# Side-chain changes in an antibody Fv directed at HicA

The target is the bacterial toxin HicA.

Target sequence: MSARKHRHTLETIFAHPVSTNLDWKAVEHLVEYLGFEIEITKNNHAKIKAEDGSEVVVILPHHGSAIQSKDEVMKLRHFLEAQGIAPDSFEK

Starting antibody Fv, with each chain numbered sequentially: VH: QVQLVQSGAEVKKPGASVKVSCKASGYTFTNHGIHWVRQAPGQGLEWMGYIYPGNGYTKYNEKFRGKATMTSDTSASTAYMELSSLRSDDTAVYYCARKRRLGSPPAYWGQGTTVTVSS VL: DIVMTQSPSTLSASVGDRVTITCKASQDIIDILAWYQQKPGKAPKLLISDADDLESGVPSRFSGSGSGTEFTLTISSLQPDDFATYFCQQQLGYSLTFGQGTKLEIK

Structure prediction before any mutation:
């Protein structure tokens, strides 16, 4: 159900080669599902903070709904890895 | 088996402070946040904030900033919540709680600590 | 802040009845909604996570549904042990927010 949708989003974040078409709304839902805090700044940056207080800042797309920067996708991937999250985190 | 065992009931006068403890067992204490939730008599549940014992990071509901202080003692696997400048409307049952895992809501709850503030 | 509104506030029903409790969110919370049961003098007990995922050990007569802003908890055949207060809870954003509760009384 919700875990299956979030697993798909994780697979996109962890894809090889690095995705240039990562839907921000799907990422936002995943991040909120994981219990991370999101603050969107006036410069269209998303500050994502984990329960342990560690954080990452992702620059949101100016056009469309997809994150197209490989650097931003990798920042998000590294943050999730540091939290122990991988595409199979929602499996048994 | 994850358990959260809280300190006993407290009766306090207005203006005093109280420190409630929550002793954790059955898991690695430093790997999970401890949330605090209160319930005034006949009322619903109100989230107060949490502490992450692994690094001492805290997040407070703004209503309780300056009123509640959340700390932990990792050597004792115990979280604490202290309320200062008590008023009669601080009379409530106070719970500690922990999430089961990433993306889950609080699933493990302490038994609750009744704090009564009266003259 | 996300406001969670439950209805009804009190529900009277008989053993064997099908009962439904509704929870409305002031904004879209996707499916990040939990249901709790609380009996007098006891801590809340988690019944359902992610709107419809039944917690281990919870009887199958409990079910949840909904997404976005409107959610329901259903008990398909009410049992005496189900007499309690029920809360919905969301954790989208920066804080946890609970509904005001629904007291389920046996007629």

All structures and effects on binding described here are computed predictions rather than measurements.

## Heavy-chain CDR-H2 and light-chain CDR-L3

The first design changes heavy-chain Y57→F in CDR-H2 and is predicted to leave binding about the same. The tyrosine rests against target D52 and G53. Phenylalanine keeps the ring and drops the hydroxyl, but this complex cannot be modelled reliably, so whether the contacts survive is unknown. The starting Fv remains the template, the best design so far, on which each new change is made.

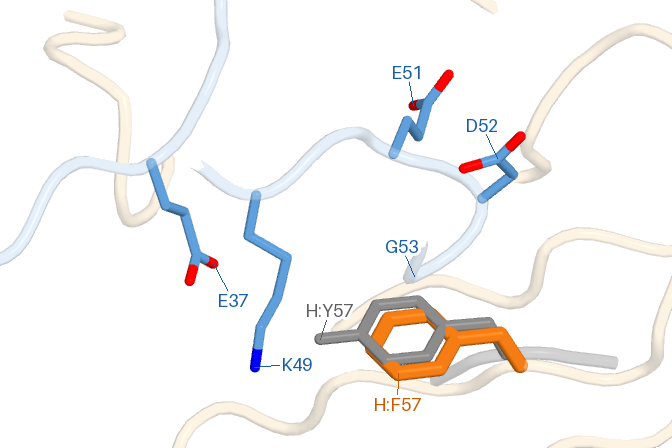
Heavy-chain Y57→F, with the old side chain in gray, the new one in orange, and target residues including E51, D52 and G53 in blue. Here and below, any dashes link polar atoms that lie close in one sampled model; a bond that most other predictions lack is treated as absent in the text.

In CDR-L3, light-chain L92→K is predicted to boost binding greatly. Both leucine and lysine lie against target E32, but lysine brings a positive charge near that acidic side chain, which probably suits it even though no salt bridge is modelled between them. Elsewhere, heavy-chain K99 gains packing and a salt bridge with target E51, so part of the benefit may be indirect. This design becomes the template.

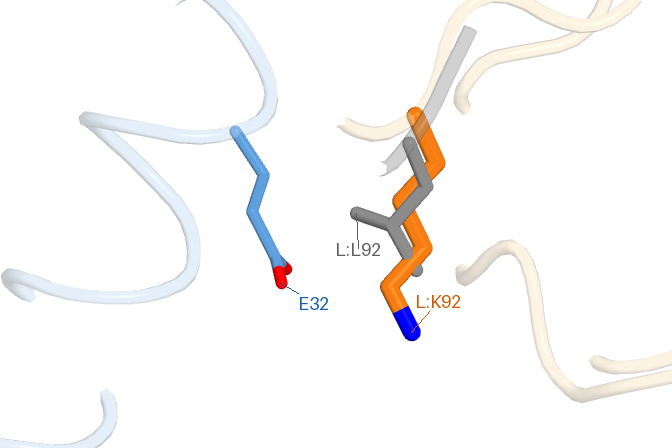
Light-chain L92→K beside target E32.

Two residues along, light-chain Y94→R makes little difference to predicted binding. Tyrosine packs against target E37, a strand residue, whereas arginine only grazes it. An arginine near a glutamate might be expected to form a salt bridge, but opposite charges also need the right geometry, and none forms here. The template is unchanged.

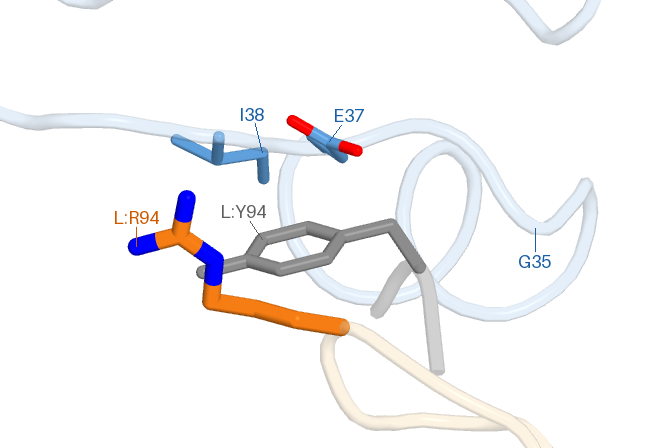
Light-chain Y94→R with target G35, E37 and I38.

At the same position, light-chain Y94→P is predicted to boost binding. Proline keeps the contact with target E37 and adds one with G35. Its compact ring restricts the backbone and may hold CDR-L3 in a shape that fits this surface. Heavy-chain R101 also comes to lie against target F90, while heavy-chain K99 loses its packing on target E51. The proline joins light-chain K92 in the template.

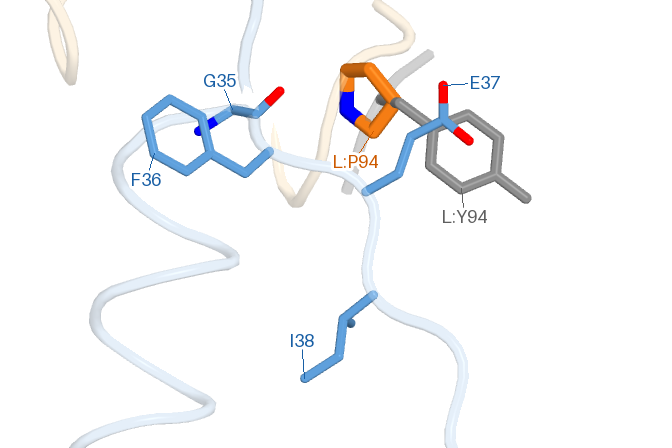
Light-chain Y94→P with target G35, F36, E37 and I38.

## The loops around target Y33

A large drop in predicted binding follows light-chain D50→L in CDR-L2. The aspartate contacts target S2 and Y33 and forms a hydrogen bond with Y33. Leucine still touches Y33, but its side chain cannot hydrogen-bond.

Heavy-chain R101 also loses its own hydrogen bond to target Y33 and its contact with F90, and heavy-chain L102 parts from target E51. A new hydrogen bond from heavy-chain H35 to E51 does not make up the difference. Although Y33 is aromatic, it appears to need polar partners as well as hydrophobic ones. The template keeps its aspartate.

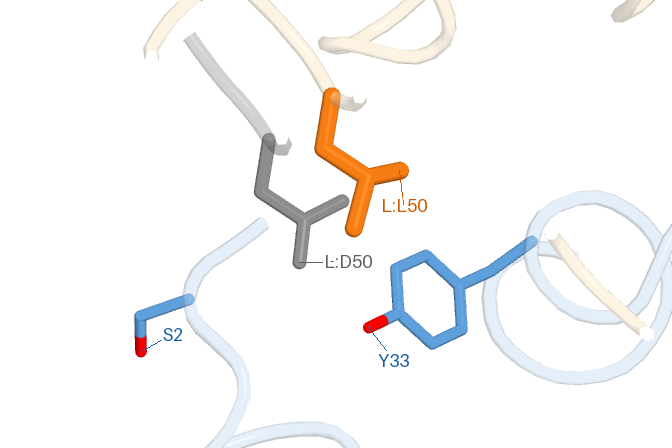
Light-chain D50→L beside target S2 and Y33.

In CDR-H3, heavy-chain R101→G is predicted to diminish binding. Arginine hydrogen-bonds to target Y33 and leans on F90, while glycine makes no lasting contact with the target. The neighboring heavy-chain L102 also loses touch with target E51. The missing side chain is the likely cause, perhaps together with a more flexible loop, and the change is set aside.

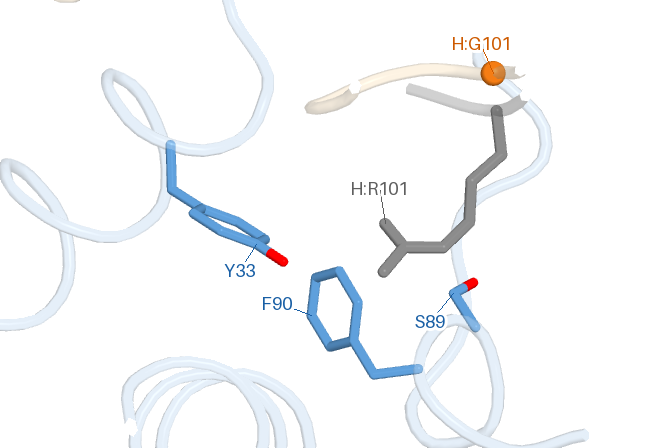
Heavy-chain R101→G with target Y33, S89 and F90.

The next design, heavy-chain L102→F, is predicted to diminish binding sharply. Leucine fits among target F36, E51 and I85. The larger phenylalanine keeps I85 but shifts toward L34 and S89, and its neighbors lose their hold: heavy-chain R101 leaves target Y33 and F90, and the backbone of heavy-chain G103 no longer hydrogen-bonds to Y33.

New contacts do appear, from heavy-chain H35 and Y52 to target E51 and from light-chain D53 to target M1. They seem to be worth less than a well-seated CDR-H3, and leucine stays.

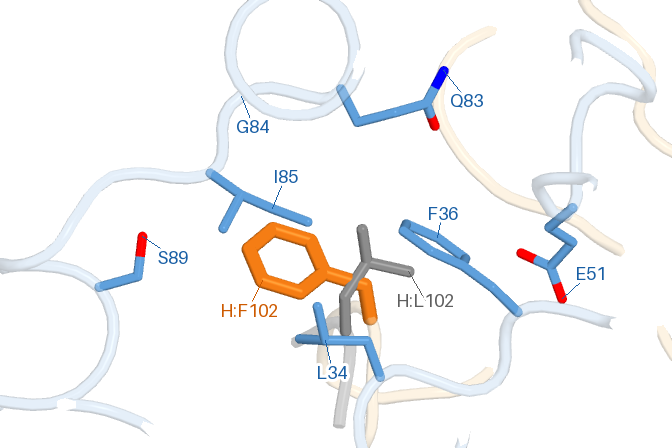
Heavy-chain L102→F among target L34, F36, E51, I85 and S89.

Light-chain G93→Y, in CDR-L3, is predicted to diminish binding. The glycine backbone forms a hydrogen bond with the backbone of target E32, a close approach that a bulky ring may prevent. Tyrosine finds no stable contact. Heavy-chain R101 and G103 also lose their bonds to target Y33, and R101 leaves target F90. Although light-chain K92 gains a salt bridge with target E32, the design is not carried forward.

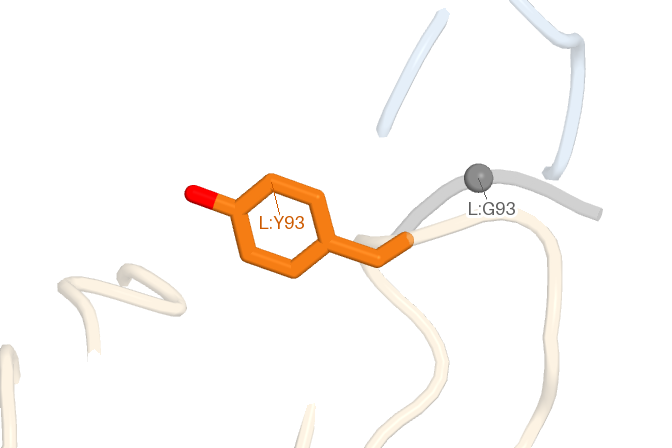
Light-chain G93→Y, with the old binder laid onto the new pose and no target residue near enough to draw.

With heavy-chain G103→F in CDR-H3, predicted binding diminishes greatly. In the template, this glycine bonds to target Y33 through its backbone. A large side chain plausibly obstructs that approach, but the new complex is too uncertain to show what happens. The template retains glycine.

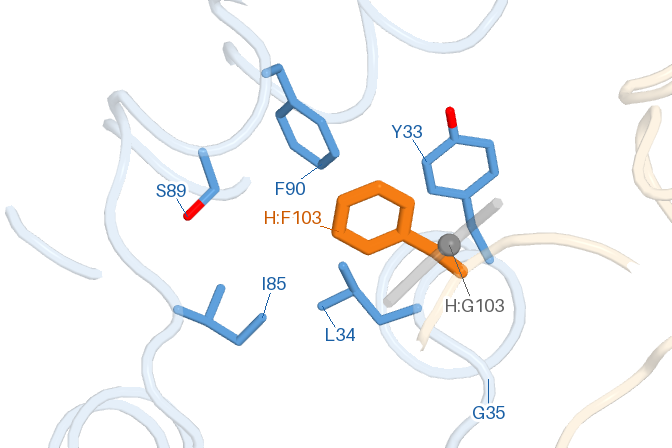
Heavy-chain G103→F with target Y33, L34, I85 and F90.

Heavy-chain G103→P is also predicted to diminish binding, though less severely. Proline packs against target Y33, L34 and F90, but the backbone hydrogen bond to Y33 disappears, as do the contacts of heavy-chain R101 with Y33 and F90. Proline has no amide hydrogen and constrains the loop, and either property could upset this arrangement. The added packing apparently cannot replace what is lost, so glycine stays.

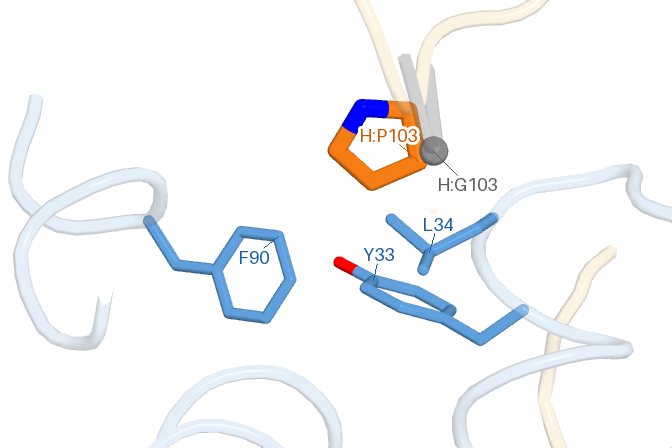
Heavy-chain G103→P with target Y33, L34 and F90.

In CDR-L3, light-chain G93→V leaves predicted binding essentially level. Like tyrosine, valine gives up the backbone bond to target E32 and makes no steady contact, while light-chain K92 gains a salt bridge to E32. Heavy-chain R101 loses target Y33 and F90, and heavy-chain L102 loses target E51. These contacts do not explain why valine is tolerated when tyrosine is not. With no gain, the template stands.

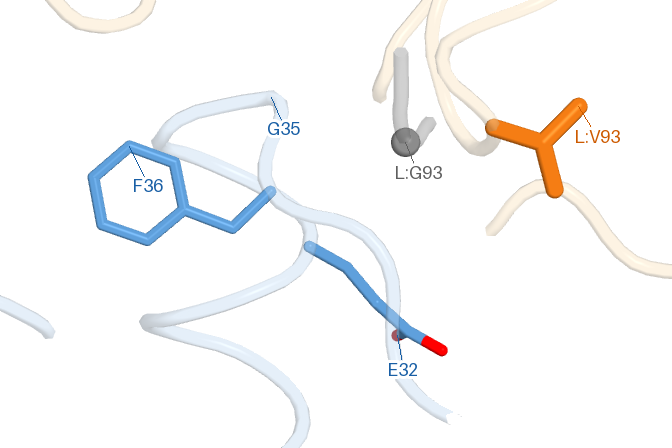
Light-chain G93→V with target E32, G35 and F36.

The change heavy-chain R101→N is predicted to diminish binding. Asparagine can form hydrogen bonds, but it holds neither target Y33 nor F90 as arginine does, and no other contacts shift. Taken with the glycine design, this suggests that the position benefits from the reach of arginine, and possibly from its charge. Arginine is retained.

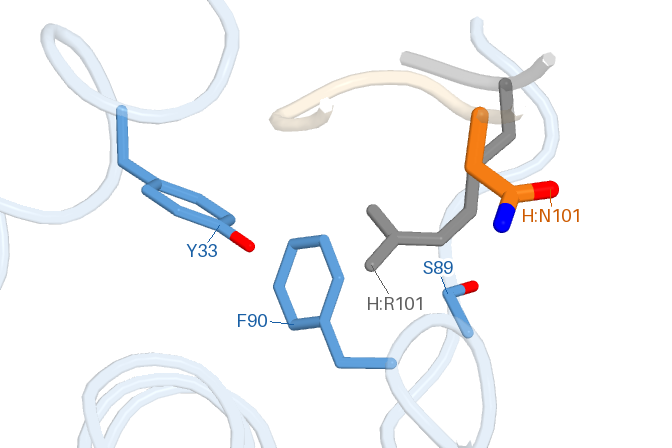
Heavy-chain R101→N with target Y33, S89 and F90.

## Along the target helix from H29 to Y33

Light-chain I32→V in CDR-L1 is predicted to diminish binding greatly. Valine is only one carbon smaller and, like isoleucine, touches target Y33. The differences lie elsewhere: heavy-chain R101 loses target Y33 and F90, and heavy-chain L102 loses target E51, while heavy-chain H35 gains a hydrogen bond to E51 and light-chain K92 a salt bridge to target E32.

A shorter side chain may support Y33 less well. However, light-chain G93→V causes similar shifts at no clear cost, so the contacts leave the size of this loss unexplained. The template keeps isoleucine.

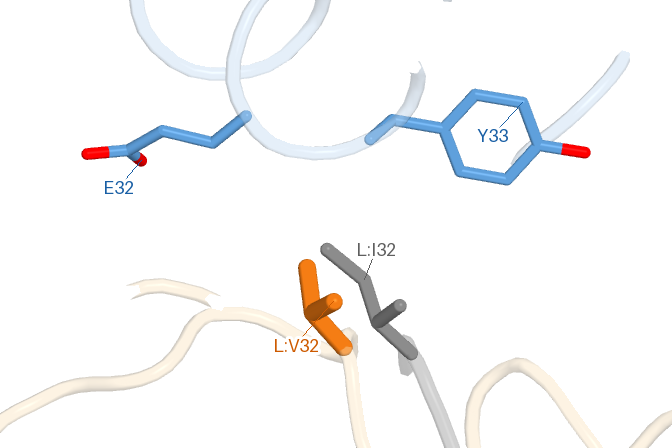
Light-chain I32→V beside target E32 and Y33.

Light-chain I32→M is predicted neither to boost nor to diminish binding appreciably. The longer, flexible methionine preserves the contact with target Y33 and also reaches E32. This fits the idea that the position needs a hydrophobic side chain with about the bulk of isoleucine. The extra contact brings no clear benefit, and the change is not adopted.

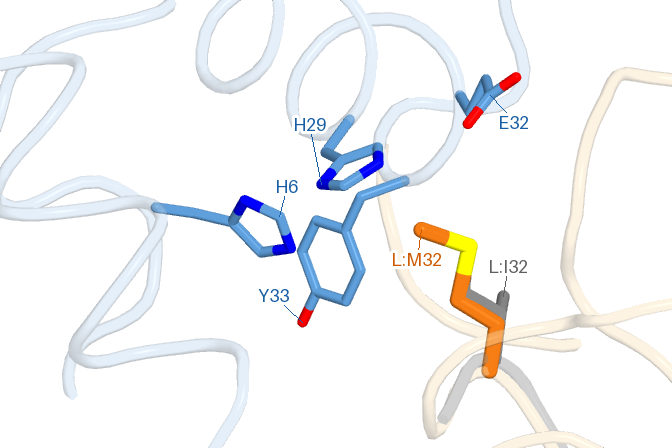
Light-chain I32→M with target H6, H29, E32 and Y33.

Predicted binding diminishes with light-chain K92→I in CDR-L3. Isoleucine lies against target E32 just as lysine does, and light-chain D31 gains a hydrogen bond to the backbone of target S2. Since leucine and isoleucine both touch E32 and both fare worse than lysine, the positive charge is probably what sets lysine apart. It remains in the template.

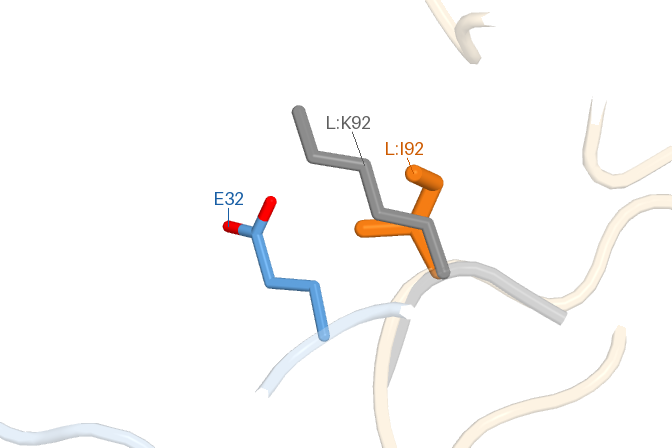
Light-chain K92→I beside target E32.

An aromatic change at the same site, light-chain K92→Y, is predicted to diminish binding sharply. Tyrosine removes the positive charge beside target E32 and replaces a flexible chain with a rigid ring. Either could be costly, but without a dependable model of the complex the explanation is tentative. Lysine again stays.

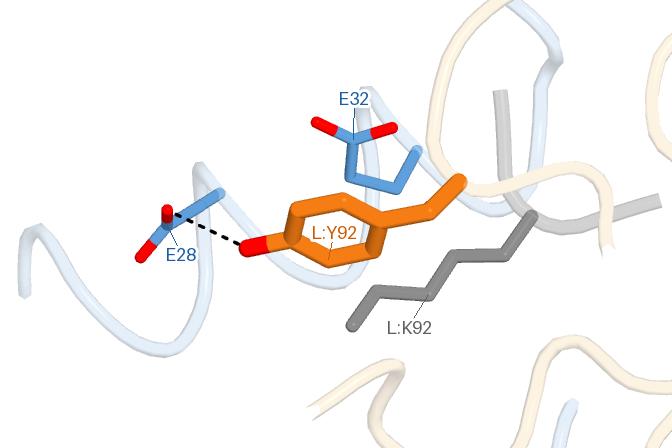
Light-chain K92→Y with target E28 and E32.

In CDR-H3, heavy-chain G103→I greatly diminishes predicted binding. Isoleucine branches close to the main chain and may crowd the backbone hydrogen bond that glycine makes with target Y33, although the placement of this design on the target is uncertain. Phenylalanine, proline and isoleucine all fall short here, which suggests that there is little room for a side chain. The template is unchanged.

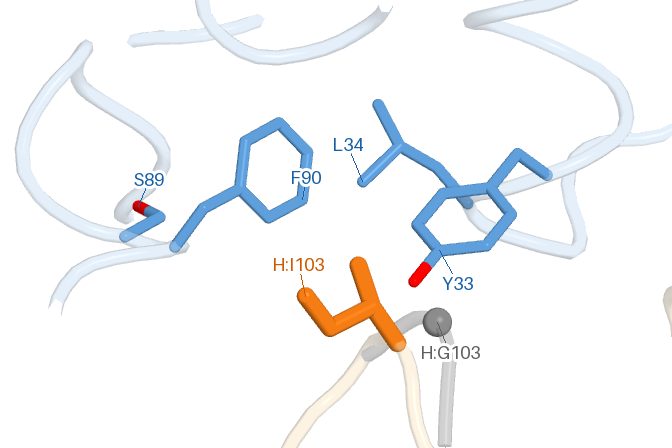
Heavy-chain G103→I with target Y33, L34, S89 and F90.

In CDR-L1, light-chain I30→Y is predicted to boost binding. Isoleucine touches only target H29. Tyrosine keeps that contact and extends to target E32, about one helical turn away, where it both packs and forms a hydrogen bond. A ring tipped with a hydroxyl seems well matched to this polar stretch of helix, and no contacts are lost elsewhere. The change is carried forward.

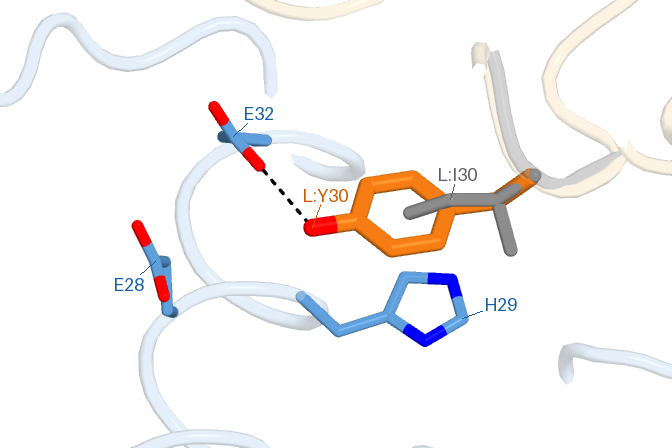
Light-chain I30→Y with target E28, H29 and E32.

## The whole interface

The best design overall combines light-chain I30→Y, L92→K and Y94→P with the original heavy chain. Together these changes are predicted to boost binding greatly over the starting Fv, and the interface is modelled with confidence.

Final sequence: VH: QVQLVQSGAEVKKPGASVKVSCKASGYTFTNHGIHWVRQAPGQGLEWMGYIYPGNGYTKYNEKFRGKATMTSDTSASTAYMELSSLRSDDTAVYYCARKRRLGSPPAYWGQGTTVTVSS VL: DIVMTQSPSTLSASVGDRVTITCKASQDIYDILAWYQQKPGKAPKLLISDADDLESGVPSRFSGSGSGTEFTLTISSLQPDDFATYFCQQQKGPSLTFGQGTKLEIK

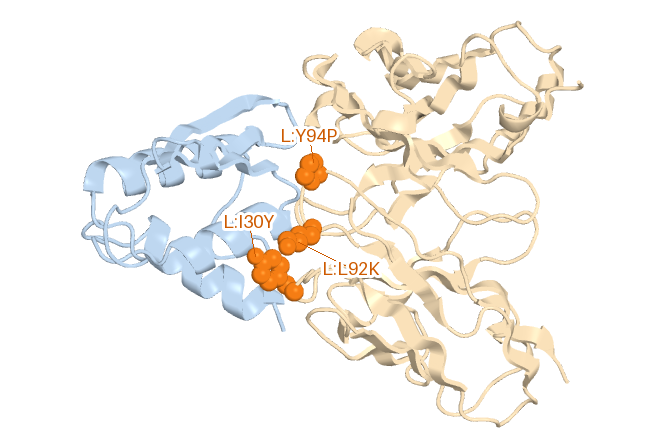
The final complex, with the target in pale blue, the binder in pale orange, and the side chains from light-chain I30→Y, L92→K and Y94→P as orange spheres.

The predictions favor a binder that surrounds target E32 and Y33. Near E32, they favor tyrosine at light-chain 30 for packing and hydrogen bonding, a flexible positive side chain at light-chain 92, and a small residue at light-chain 93, where glycine and valine fare alike. Proline at light-chain 94 suits the nearby strand at target E37.

Around target Y33, the preferred partners are the polar light-chain D50, isoleucine or methionine at light-chain 32, the long heavy-chain R101, and the unobstructed backbone of heavy-chain G103. Heavy-chain L102 supplies a medium-sized hydrophobic group against target F36 and I85.

The modelled interface also includes heavy-chain Y50, Y52, N55 and Y57 along target E51 to G53. Salt bridges join heavy-chain K59 to target E37, heavy-chain K99 to target E51, and light-chain D53 to target K92, though the preferences of these positions are largely untested.

The predictions disfavor aromatic rings at heavy-chain 102 and light-chain 93, replacement of heavy-chain G103, shortening of heavy-chain R101 or light-chain I32, and hydrophobic residues in place of light-chain D50 or K92. Above all, they favor adding contacts while preserving the hydrogen bonds around target Y33.